The starting design was a nanobody of 115 residues, set against a flavodoxin-like domain-containing protein from Corynebacterium. All structures and binding outcomes here came from computation, and nothing was measured. Numbering runs sequentially along each chain, without an antibody numbering scheme.

The target: MRPCLLVVHHSPTHTLRAATDTVLRAAEAAAAEINATLPAERHLEVRERDALEPDATELLGASALLFGTSANFGYISGALKHYFDSTYLQVTTDESYTARAVPFGYWIRGGYDTTGAQKAMDAITTGYGWTMASSPVCFTGDPVPHSDDLRALAENTVGAWYAALD

The starting nanobody: QVQLQESGGGLVQPGGSLRLSCAASGSTLSSFNVGWYRQPPGKQREWVATILTPDRAFYADSVKGRFAISRDNAKNTVYLQMNDLKPEDTAVYYCNAKLGDEHSWGQGTQVTVSS

Modelled complex:
């Protein structure tokens, strides 16, 4: 099975989608640059997953992870919470799974404040045990001024995956 | 067949700068993707920066904006310029060269950031 960067999000608004697309395009570009130097069976695929459609087997098979969420009333989106609630037990009890070998990152877009959502993401992802590849990108308002940070998040996560290849 | 030798490590005060070199022999480094890694005392080796052929660079978040990786093909060498050094940058620094499934490690160079 080819390596996969799994990007899990729920982006129902134009603003959330713009942030998500910035991350996806940057991840795809970084993967393409790296893949050009690798044999085909080692090529990283960037795969998008709607958080409302959780798939724990897919999560177990991912080589790298990115998560995207809105900040709603001091917490993450209900969609992303559902994804974690639906996948946590299967992933964290699989004895063959080495979470610390999987780099991850996340971004949060809020209207006013992202601090509660960030605390939630940190607590949840600590429970899975993945390795943070880049500082989270947490911002309010328009995503365009944060495009460089969103691109760096994606690039650093792909880079961390590549750096760990044997 | 590529062989790597790091140099340029040493003792430096916080806020100071060092330039590490990864010199290659046995093959032309220009064909390789080259990475810098570090092993802090008592911790696992962690990634610092990578330069893809020809010159695309990626950085770990902890060093972005302070460190710069570059390639000098005429000298068959990759550099890591480290600025605004902090005590947490103290580690043995290694370079690694990858071409397809092949890879080589250097022996490492010690960087110590202390007052």
């Amino acid at each position: 099975m080819r390596p996969c960067l799994l990007v899990v999000h729920h982006s129902p608004t134009h603003t959330l989608r713009a942030a998500t697309d910035t991350v996806l395009r940057a991840a795809e570009a970084a993967a393409a640059e790296i893949n050009a130097t690798l044999p085909a069976e080692r090529h990283l695929e960037v795969r998008e997953r709607d958080a409302l459609e959780p798939d724990a087997t897919e999560l177990l098979g991912a080589s790298a992870l990115l998560f995207g969420t809105s900040a709603n009333f001091g917490y993450i989106s209900g969609a992303l919470k559902h994804y974690f609630d639906s996948t946590y037990l299967q992933v964290t009890t699989d004895e063959s799974y080495t979470a610390r070998a999987v780099p991850f990152g996340y971004w949060i877009r809020g209207g006013y404040d992202t601090t509660g959502a960030q605390k939630a993401m940190d607590a949840i992802t600590t429970g899975y045990g993945w390795t943070m590849a880049s500082s989270p990108v947490c911002f309010t308002g328009d995503p365009v001024p944060h495009s460089d940070d969103l691109r760096a998040l994606a690039e650093n996560t792909v880079g961390a995956w590549y750096a760990a290849l044997d | 067949q590529v062989q790597l030798q790091e140099s340029g490590g040493g003792l430096v005060q916080p806020g100071g700068s060092l330039r590490l070199s990864c010199a290659a022999s046995g093959s032309t480094l220009s064909s390789f993707n080259v990475g810098w890694y570090r092993q802090p005392p008592g911790k696992q080796r962690e990634w610092v920066a990578t330069i893809l052929t020809p010159d695309r660079a990626f950085y770990a978040d902890s060093v972005k904006g302070r460190f710069a990786i570059s390639r000098d093909n005429a000298k068959n060498t990759v550099y890591l310029q480290m600025n605004d050094l902090k005590p947490e940058d103290t580690a043995v620094y290694y370079c690694n060269a990858k071409l397809g499934d092949e890879h080589s490690w250097g022996q490492g160079t010690q960087v110590t950031v202390s007052s």

The binder lay across a largely helical surface. Its N33, in CDR1, hydrogen-bonded to target T37 and Y162, and its T50, L52 and K98 also rested on Y162. In CDR2, R56 formed salt bridges with target E33 and E155, while in CDR3, D101 paired with target R42. The framework joined in too, with Y37 and W47 against target A163 and D61 hydrogen-bonded to target S135.

A script chose the mutations, all in the binder, and each variant was built on the current lead, initially this design.

## Variant 1: L52Y and R56F

The predicted affinity of the L52Y, R56F variant came out far behind the starting design, and the model could not place it reliably. Binder L52 had nestled against target E33, I34 and Y162. Tyrosine may have crowded that spot, while phenylalanine could not replace the salt bridges of R56.

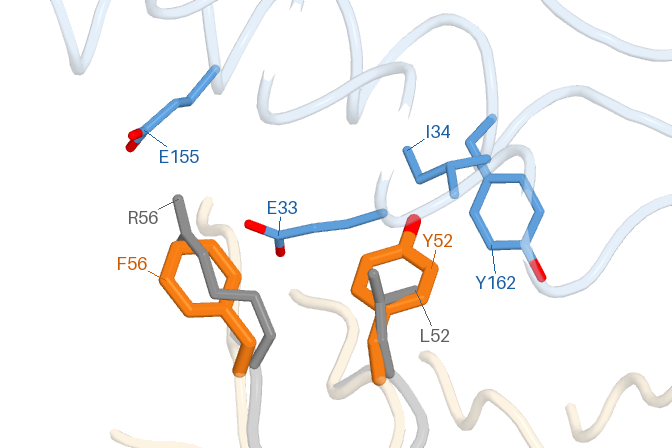
L52Y and R56F laid onto the earlier pose, with old side chains in gray, new ones in orange and target E33, I34, E155 and Y162 in blue. Dashes in these pictures mark polar contacts in a single prediction; a bond that most other predictions lack is treated as absent in the text.

## Variant 2: N33I and L52I

Here the call for N33I with L52I was that predicted binding fell sharply. No dependable pose emerged. Isoleucine lacks the amide that binder N33 offered to target T37 and Y162, and at 52 it branches closer to the backbone than leucine. Either change could have been responsible.

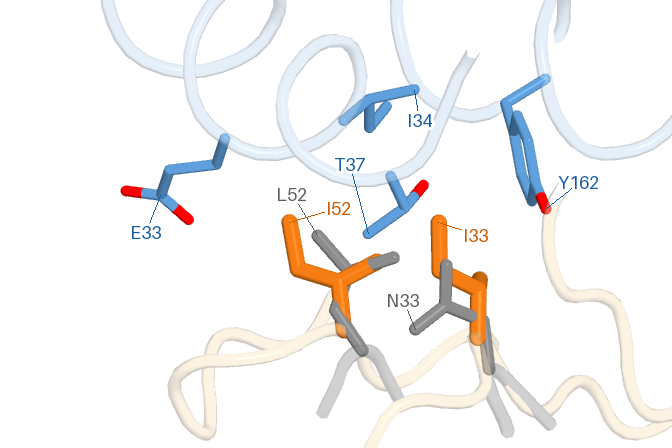
N33I and L52I with target E33, I34, T37 and Y162.

## Variant 3: N33F and G100K

Against the current lead, N33F with G100K was predicted to leave a much poorer binder, with an uncertain placement. Phenylalanine put a bulky ring where the small binder N33 had made hydrogen bonds. In CDR3, lysine added length and charge where glycine had only grazed target T37 and L38.

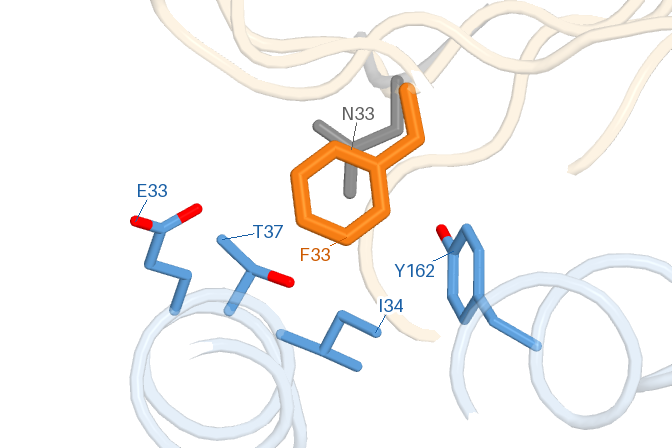
N33F with target E33, I34, T37 and Y162.

## Variant 4: N33Y and D101W

In silico, N33Y with D101W greatly lowered affinity, and the pose was unresolved. Tyrosine can hydrogen-bond, but its hydroxyl lies far beyond the reach of asparagine's amide, probably a poor match for target T37 and Y162. Tryptophan also removed the charge that had paired binder D101 with target R42.

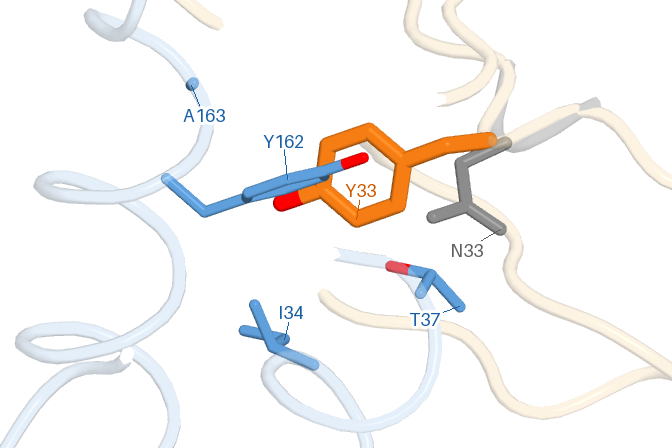
N33Y laid onto the earlier pose, with target I34, T37, Y162 and A163.

## Variant 5: L52W and Y59H

On a quick computational pass, L52W with Y59H seemed to hurt binding badly, leaving no trustworthy pose. Binder Y59 had merely brushed target N156, so suspicion fell on the large tryptophan at the well-packed position 52, though the pairing could not prove it.

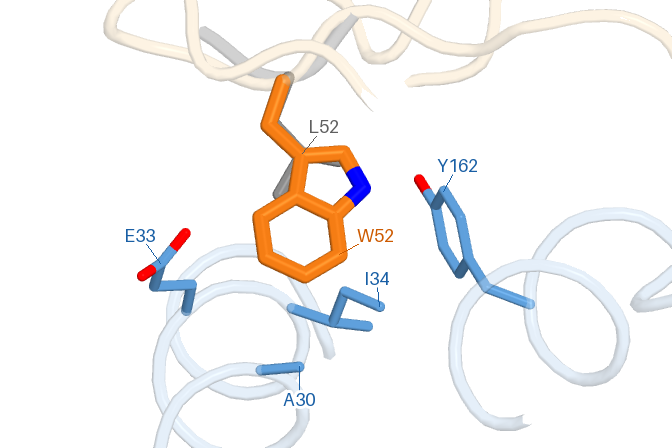
L52W laid onto the earlier pose, with target A30, E33, I34 and Y162.

## Variant 6: G100M and H103Q

In the G100M, H103Q variant, the modelled bond with the target was stronger than in the current lead. Where glycine had hardly made contact, binder M100 lay against target T37, L38 and P39 and formed a backbone-to-backbone hydrogen bond with T37. A flexible, nonpolar side chain plausibly suited that leucine and proline surface.

Binder Q103 stayed peripheral, like the histidine before it, just skimming target L165 and D166. Methionine was therefore the likelier contributor, and both mutations were carried forward.

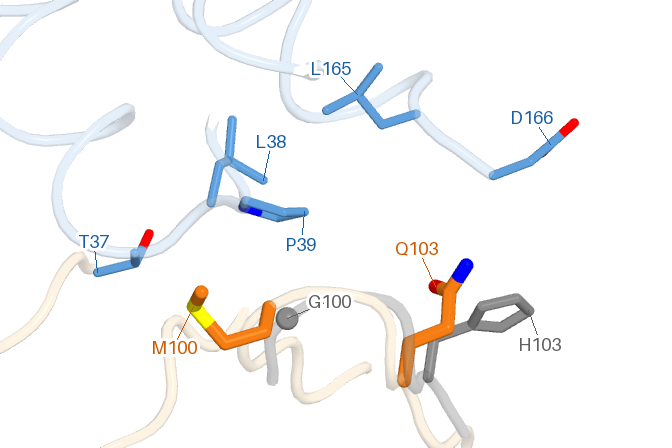
G100M and H103Q with target T37, L38, P39, L165 and D166.

## Variant 7: T53Y and F58L

The computed affinity of the T53Y, F58L variant came out behind the current lead. In CDR2, F58 had covered target A30, I34 and E155, whereas the smaller leucine kept only E155. Tyrosine at 53 found no consistent partner, giving up threonine's faint touch on target T37. The cost could not be assigned to either mutation alone.

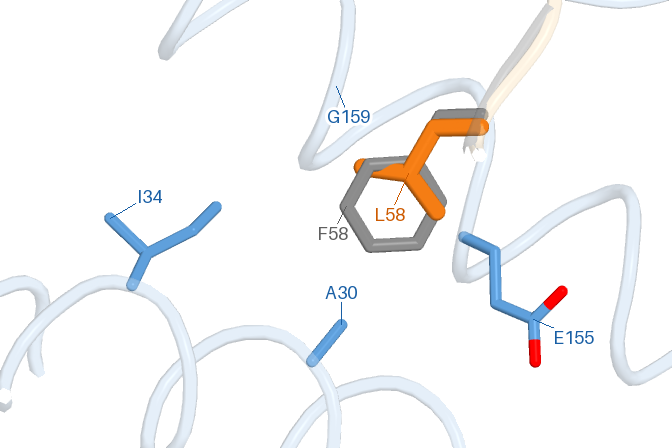
F58L with target A30, I34, E155 and G159.

## Variant 8: N33Q and Y59V

For N33Q with Y59V, the prediction was that binding dropped steeply, and no convincing pose was found. Glutamine kept the amide of binder N33 but added a carbon, perhaps overshooting target T37 and Y162. Valine removed an aromatic ring that had little target contact but may have supported the nanobody itself.

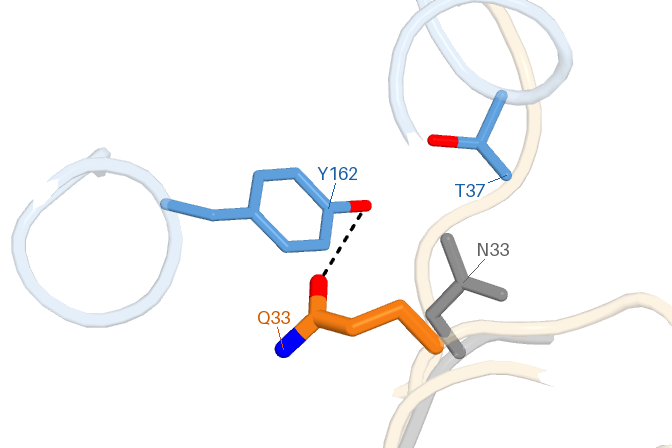
N33Q with target T37 and Y162.

## Variant 9: T50V and F58E

Compared with the current lead, T50V with F58E was predicted to give a far weaker binder, one the model could not seat. Valine kept threonine's shape beside target Y162 but lost its hydroxyl. Glutamate at 58 brought negative charge toward target E155 and the nonpolar A30 and I34, arguably the harsher change.

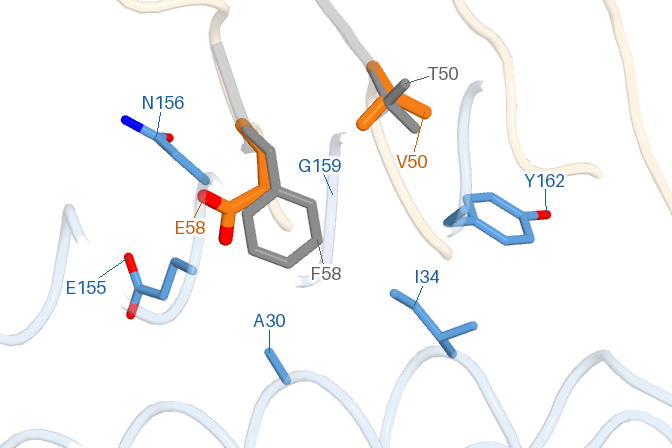
F58E and T50V laid onto the earlier pose, with target A30, I34, E155, N156, G159 and Y162.

## Variant 10: L52E and L99A

In silico, L52E with L99A cut affinity severely, and the placement became doubtful. Glutamate at 52 would have faced the like-charged target E33 and lost leucine's greasy fit against I34. In CDR3, alanine shortened a side chain that had only lightly met target T37.

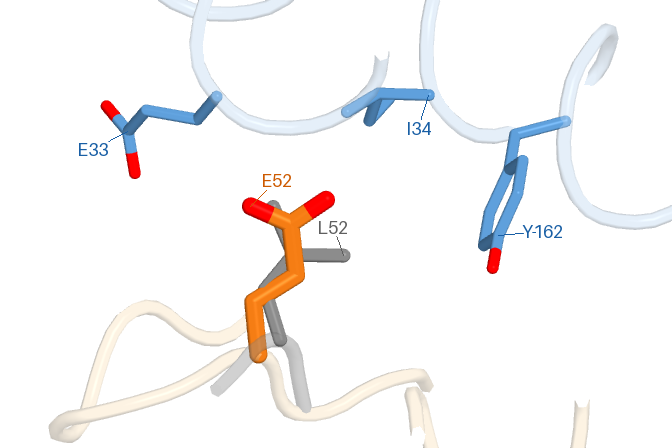
L52E laid onto the earlier pose, with target E33, I34 and Y162.

## Variant 11: R56L and K98R

At first look, the model had R56L with K98R hurting binding. Leucine at 56 leaned on target A30 and E33 but gave up the salt bridges to E33 and E155. Arginine at 98 kept lysine's contact with target Y162, added L165, and hydrogen-bonded to the backbone of L165 and D166, though it sat near the positive R42.

Elsewhere, binder Y59 gained a backbone hydrogen bond to target N156, and binder D101 lost its pairing with R42. The lost salt bridges may have outweighed the gains.

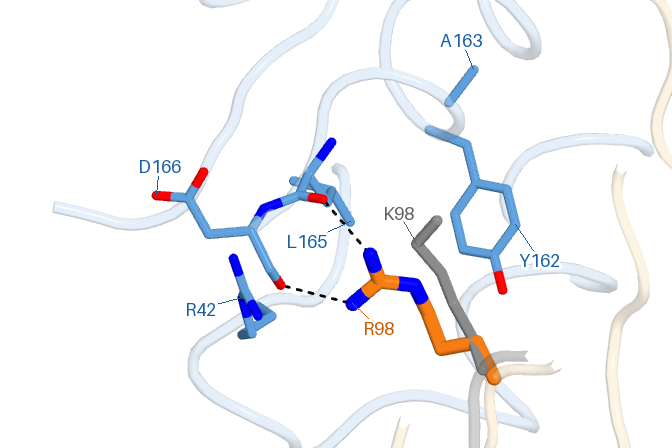
K98R with target R42, Y162, A163, L165 and D166.

## Variant 12: T53S and K98N

With T53S and K98N, the predicted hold on the target was much weaker than in the current lead, and no firm pose remained. Serine trimmed a residue on the fringe of target T37. Asparagine at 98 was probably too short to lie along target Y162 as lysine had.

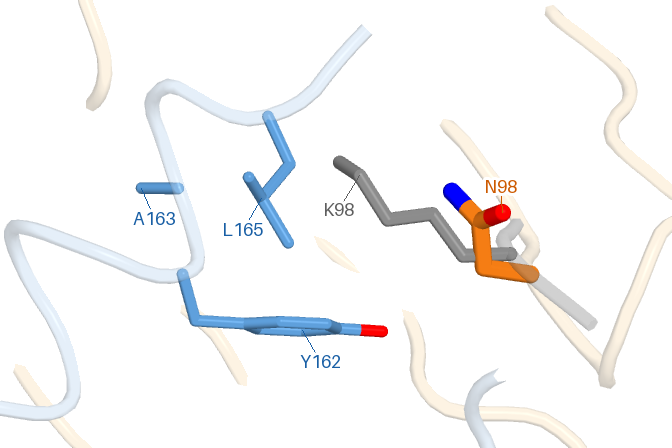
K98N with target Y162, A163 and L165.

## Variant 13: F58L and K98R

The predicted affinity of the F58L, K98R variant came out ahead of the current lead. Binder R98 again reached past target Y162 to L165 and bonded to the backbone of L165 and D166, despite the nearby R42. Binder L58 gave up target A30 and I34, kept E155 and picked up G159. Meanwhile, binder R56 settled onto A30, Y59 made its backbone bond to N156, and L99 closed in on T37.

Each mutation had previously lost ground with another partner, which suggested that the context mattered, including keeping R56. Both were carried forward.

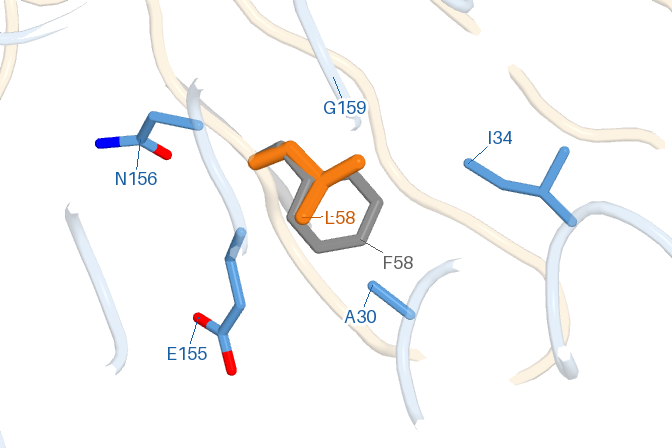
F58L with target A30, I34, E155, N156 and G159.

## Variant 14: R98Y and M100E

The computed call for R98Y with M100E was that binding went far down, with no credible pose. Tyrosine was unlikely to reproduce arginine's hydrogen bonds to the backbone of target L165 and D166. Glutamate put a charge where methionine had covered target L38 and P39.

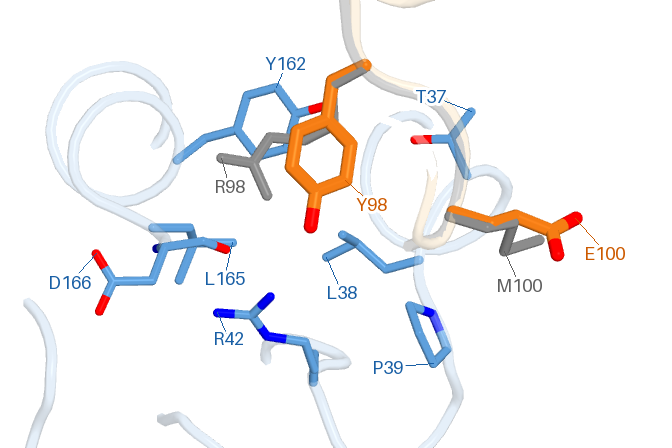
R98Y and M100E laid onto the earlier pose, with target T37, L38, P39, R42, Y162, L165 and D166.

## Variant 15: L58F and Y59F

Against the current lead, L58F with Y59F was predicted to leave a poorer binder. The restored F58 regained target A30 and I34, but binder R56 came off A30, L99 eased away from T37, and residue 59 lost its bond to N156. That bond used the backbone, so the missing hydroxyl could not directly explain it. A small shift in seating may have been the cause.

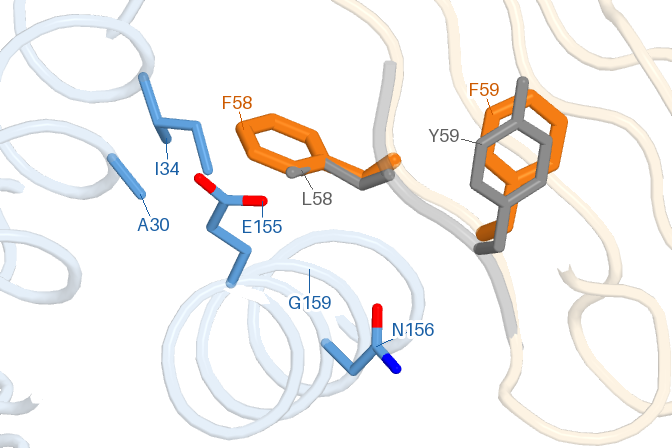
L58F and Y59F with target A30, I34, E155, N156 and G159.

## Variant 16: R56E and Y59F

In silico, R56E with Y59F lowered affinity a great deal. Reversing the charge at 56 erased the salt bridges to target E33 and E155 and left a glutamate beside E33. The bond from binder 59 to N156 and the packing of L99 went as well. Since Y59F had just appeared in a milder loss, charge repulsion was the likely aggravating factor.

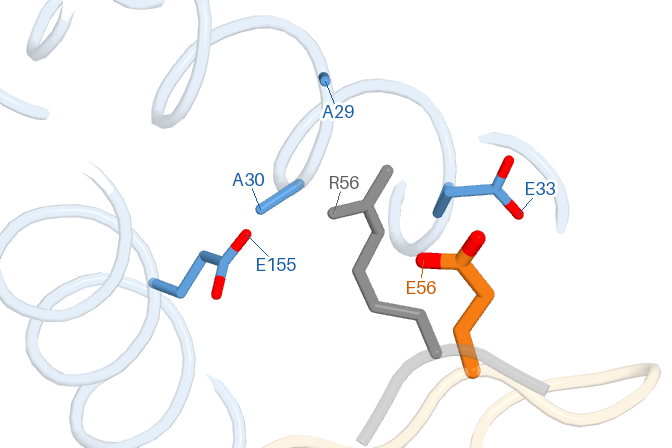
R56E with target A29, A30, E33 and E155.

## Variant 17: L58R and M100W

A quick pass through the model suggested that L58R with M100W badly hurt binding, and the pose was indeterminate. Arginine might have paired with target E155, but it could have been too long for leucine's place against G159. The rigid tryptophan may have fitted target T37, L38 and P39 less easily than methionine.

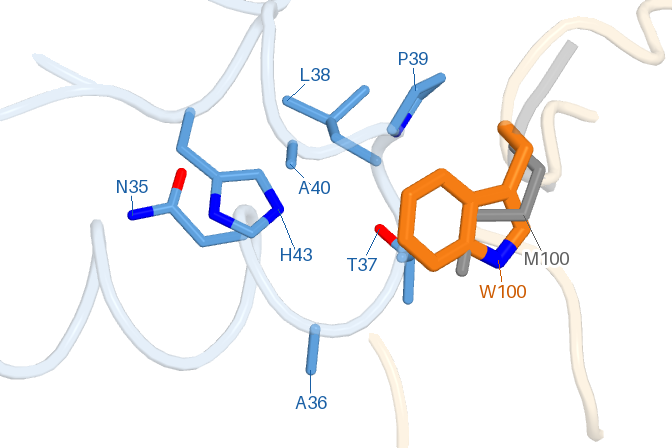
M100W laid onto the earlier pose, with target N35, A36, T37, L38, P39, A40 and H43.

## Variant 18: P54S and L99Y

In the P54S, L99Y variant, the predicted grip on the target was stronger than in the current lead. In CDR2, proline had made no lasting contact, whereas serine met target E33 and hydrogen-bonded to it, as a hydroxyl readily does with a carboxylate. Tyrosine at 99 rested on target T37 much as leucine had, and binder L52 lost its contact with Y162. The new hydrogen bond was a plausible source of the gain, although it was not isolated. Both mutations were kept.

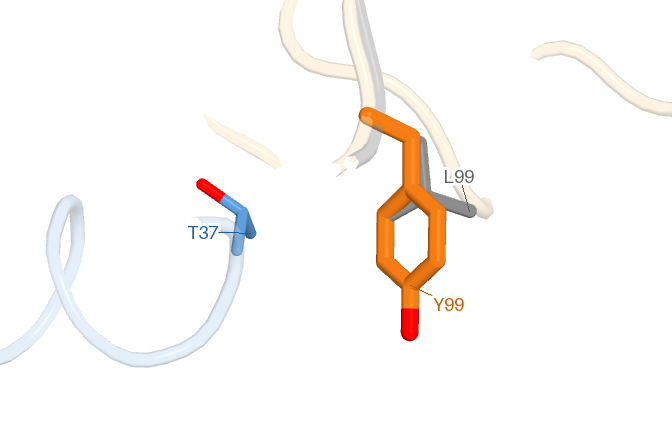
L99Y with target T37.

## What the target wanted

That variant was the best overall, carrying P54S, F58L, K98R, L99Y, G100M and H103Q. It was predicted to bind far better than the start, with a confidently modelled interface.

Its sequence: QVQLQESGGGLVQPGGSLRLSCAASGSTLSSFNVGWYRQPPGKQREWVATILTSDRALYADSVKGRFAISRDNAKNTVYLQMNDLKPEDTAVYYCNARYMDEQSWGQGTQVTVSS

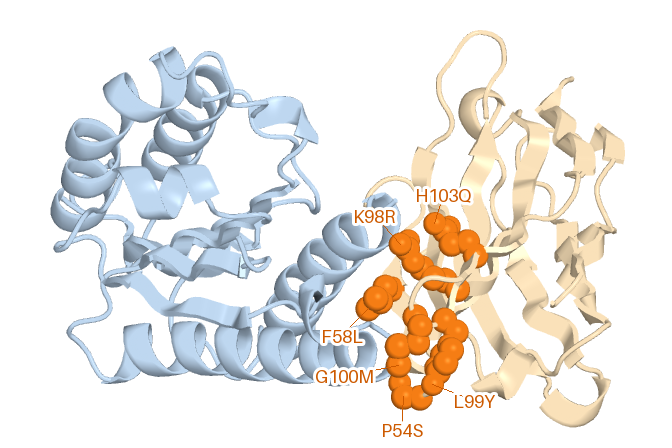
The whole final complex, with the target in pale blue, the binder in pale orange and side chains that differ from the start as orange spheres.

Because mutations came in pairs, the lessons for single positions remained inferences. At the center, the predictions favored keeping binder N33 for hydrogen bonds to target T37 and Y162, T50 against Y162, and L52 against I34. The framework contacts of Y37, W47 and D61 persisted but were never tested.

Facing the acidic target E33 and E155, they favored a positive arginine at binder 56, a small hydrogen-bond donor at 54, and leucine at 58 alongside a retained Y59. In CDR3, they favored arginine at 98 to reach the backbone of target L165 and D166, tyrosine at 99 on T37, and flexible, nonpolar methionine at 100 over L38 and P39.

The changes to avoid, by these predictions, were replacing binder N33 or L52, even with close relatives, putting acidic residues at 52, 56 or 58, shortening 98, and placing charge or a bulky ring at 100.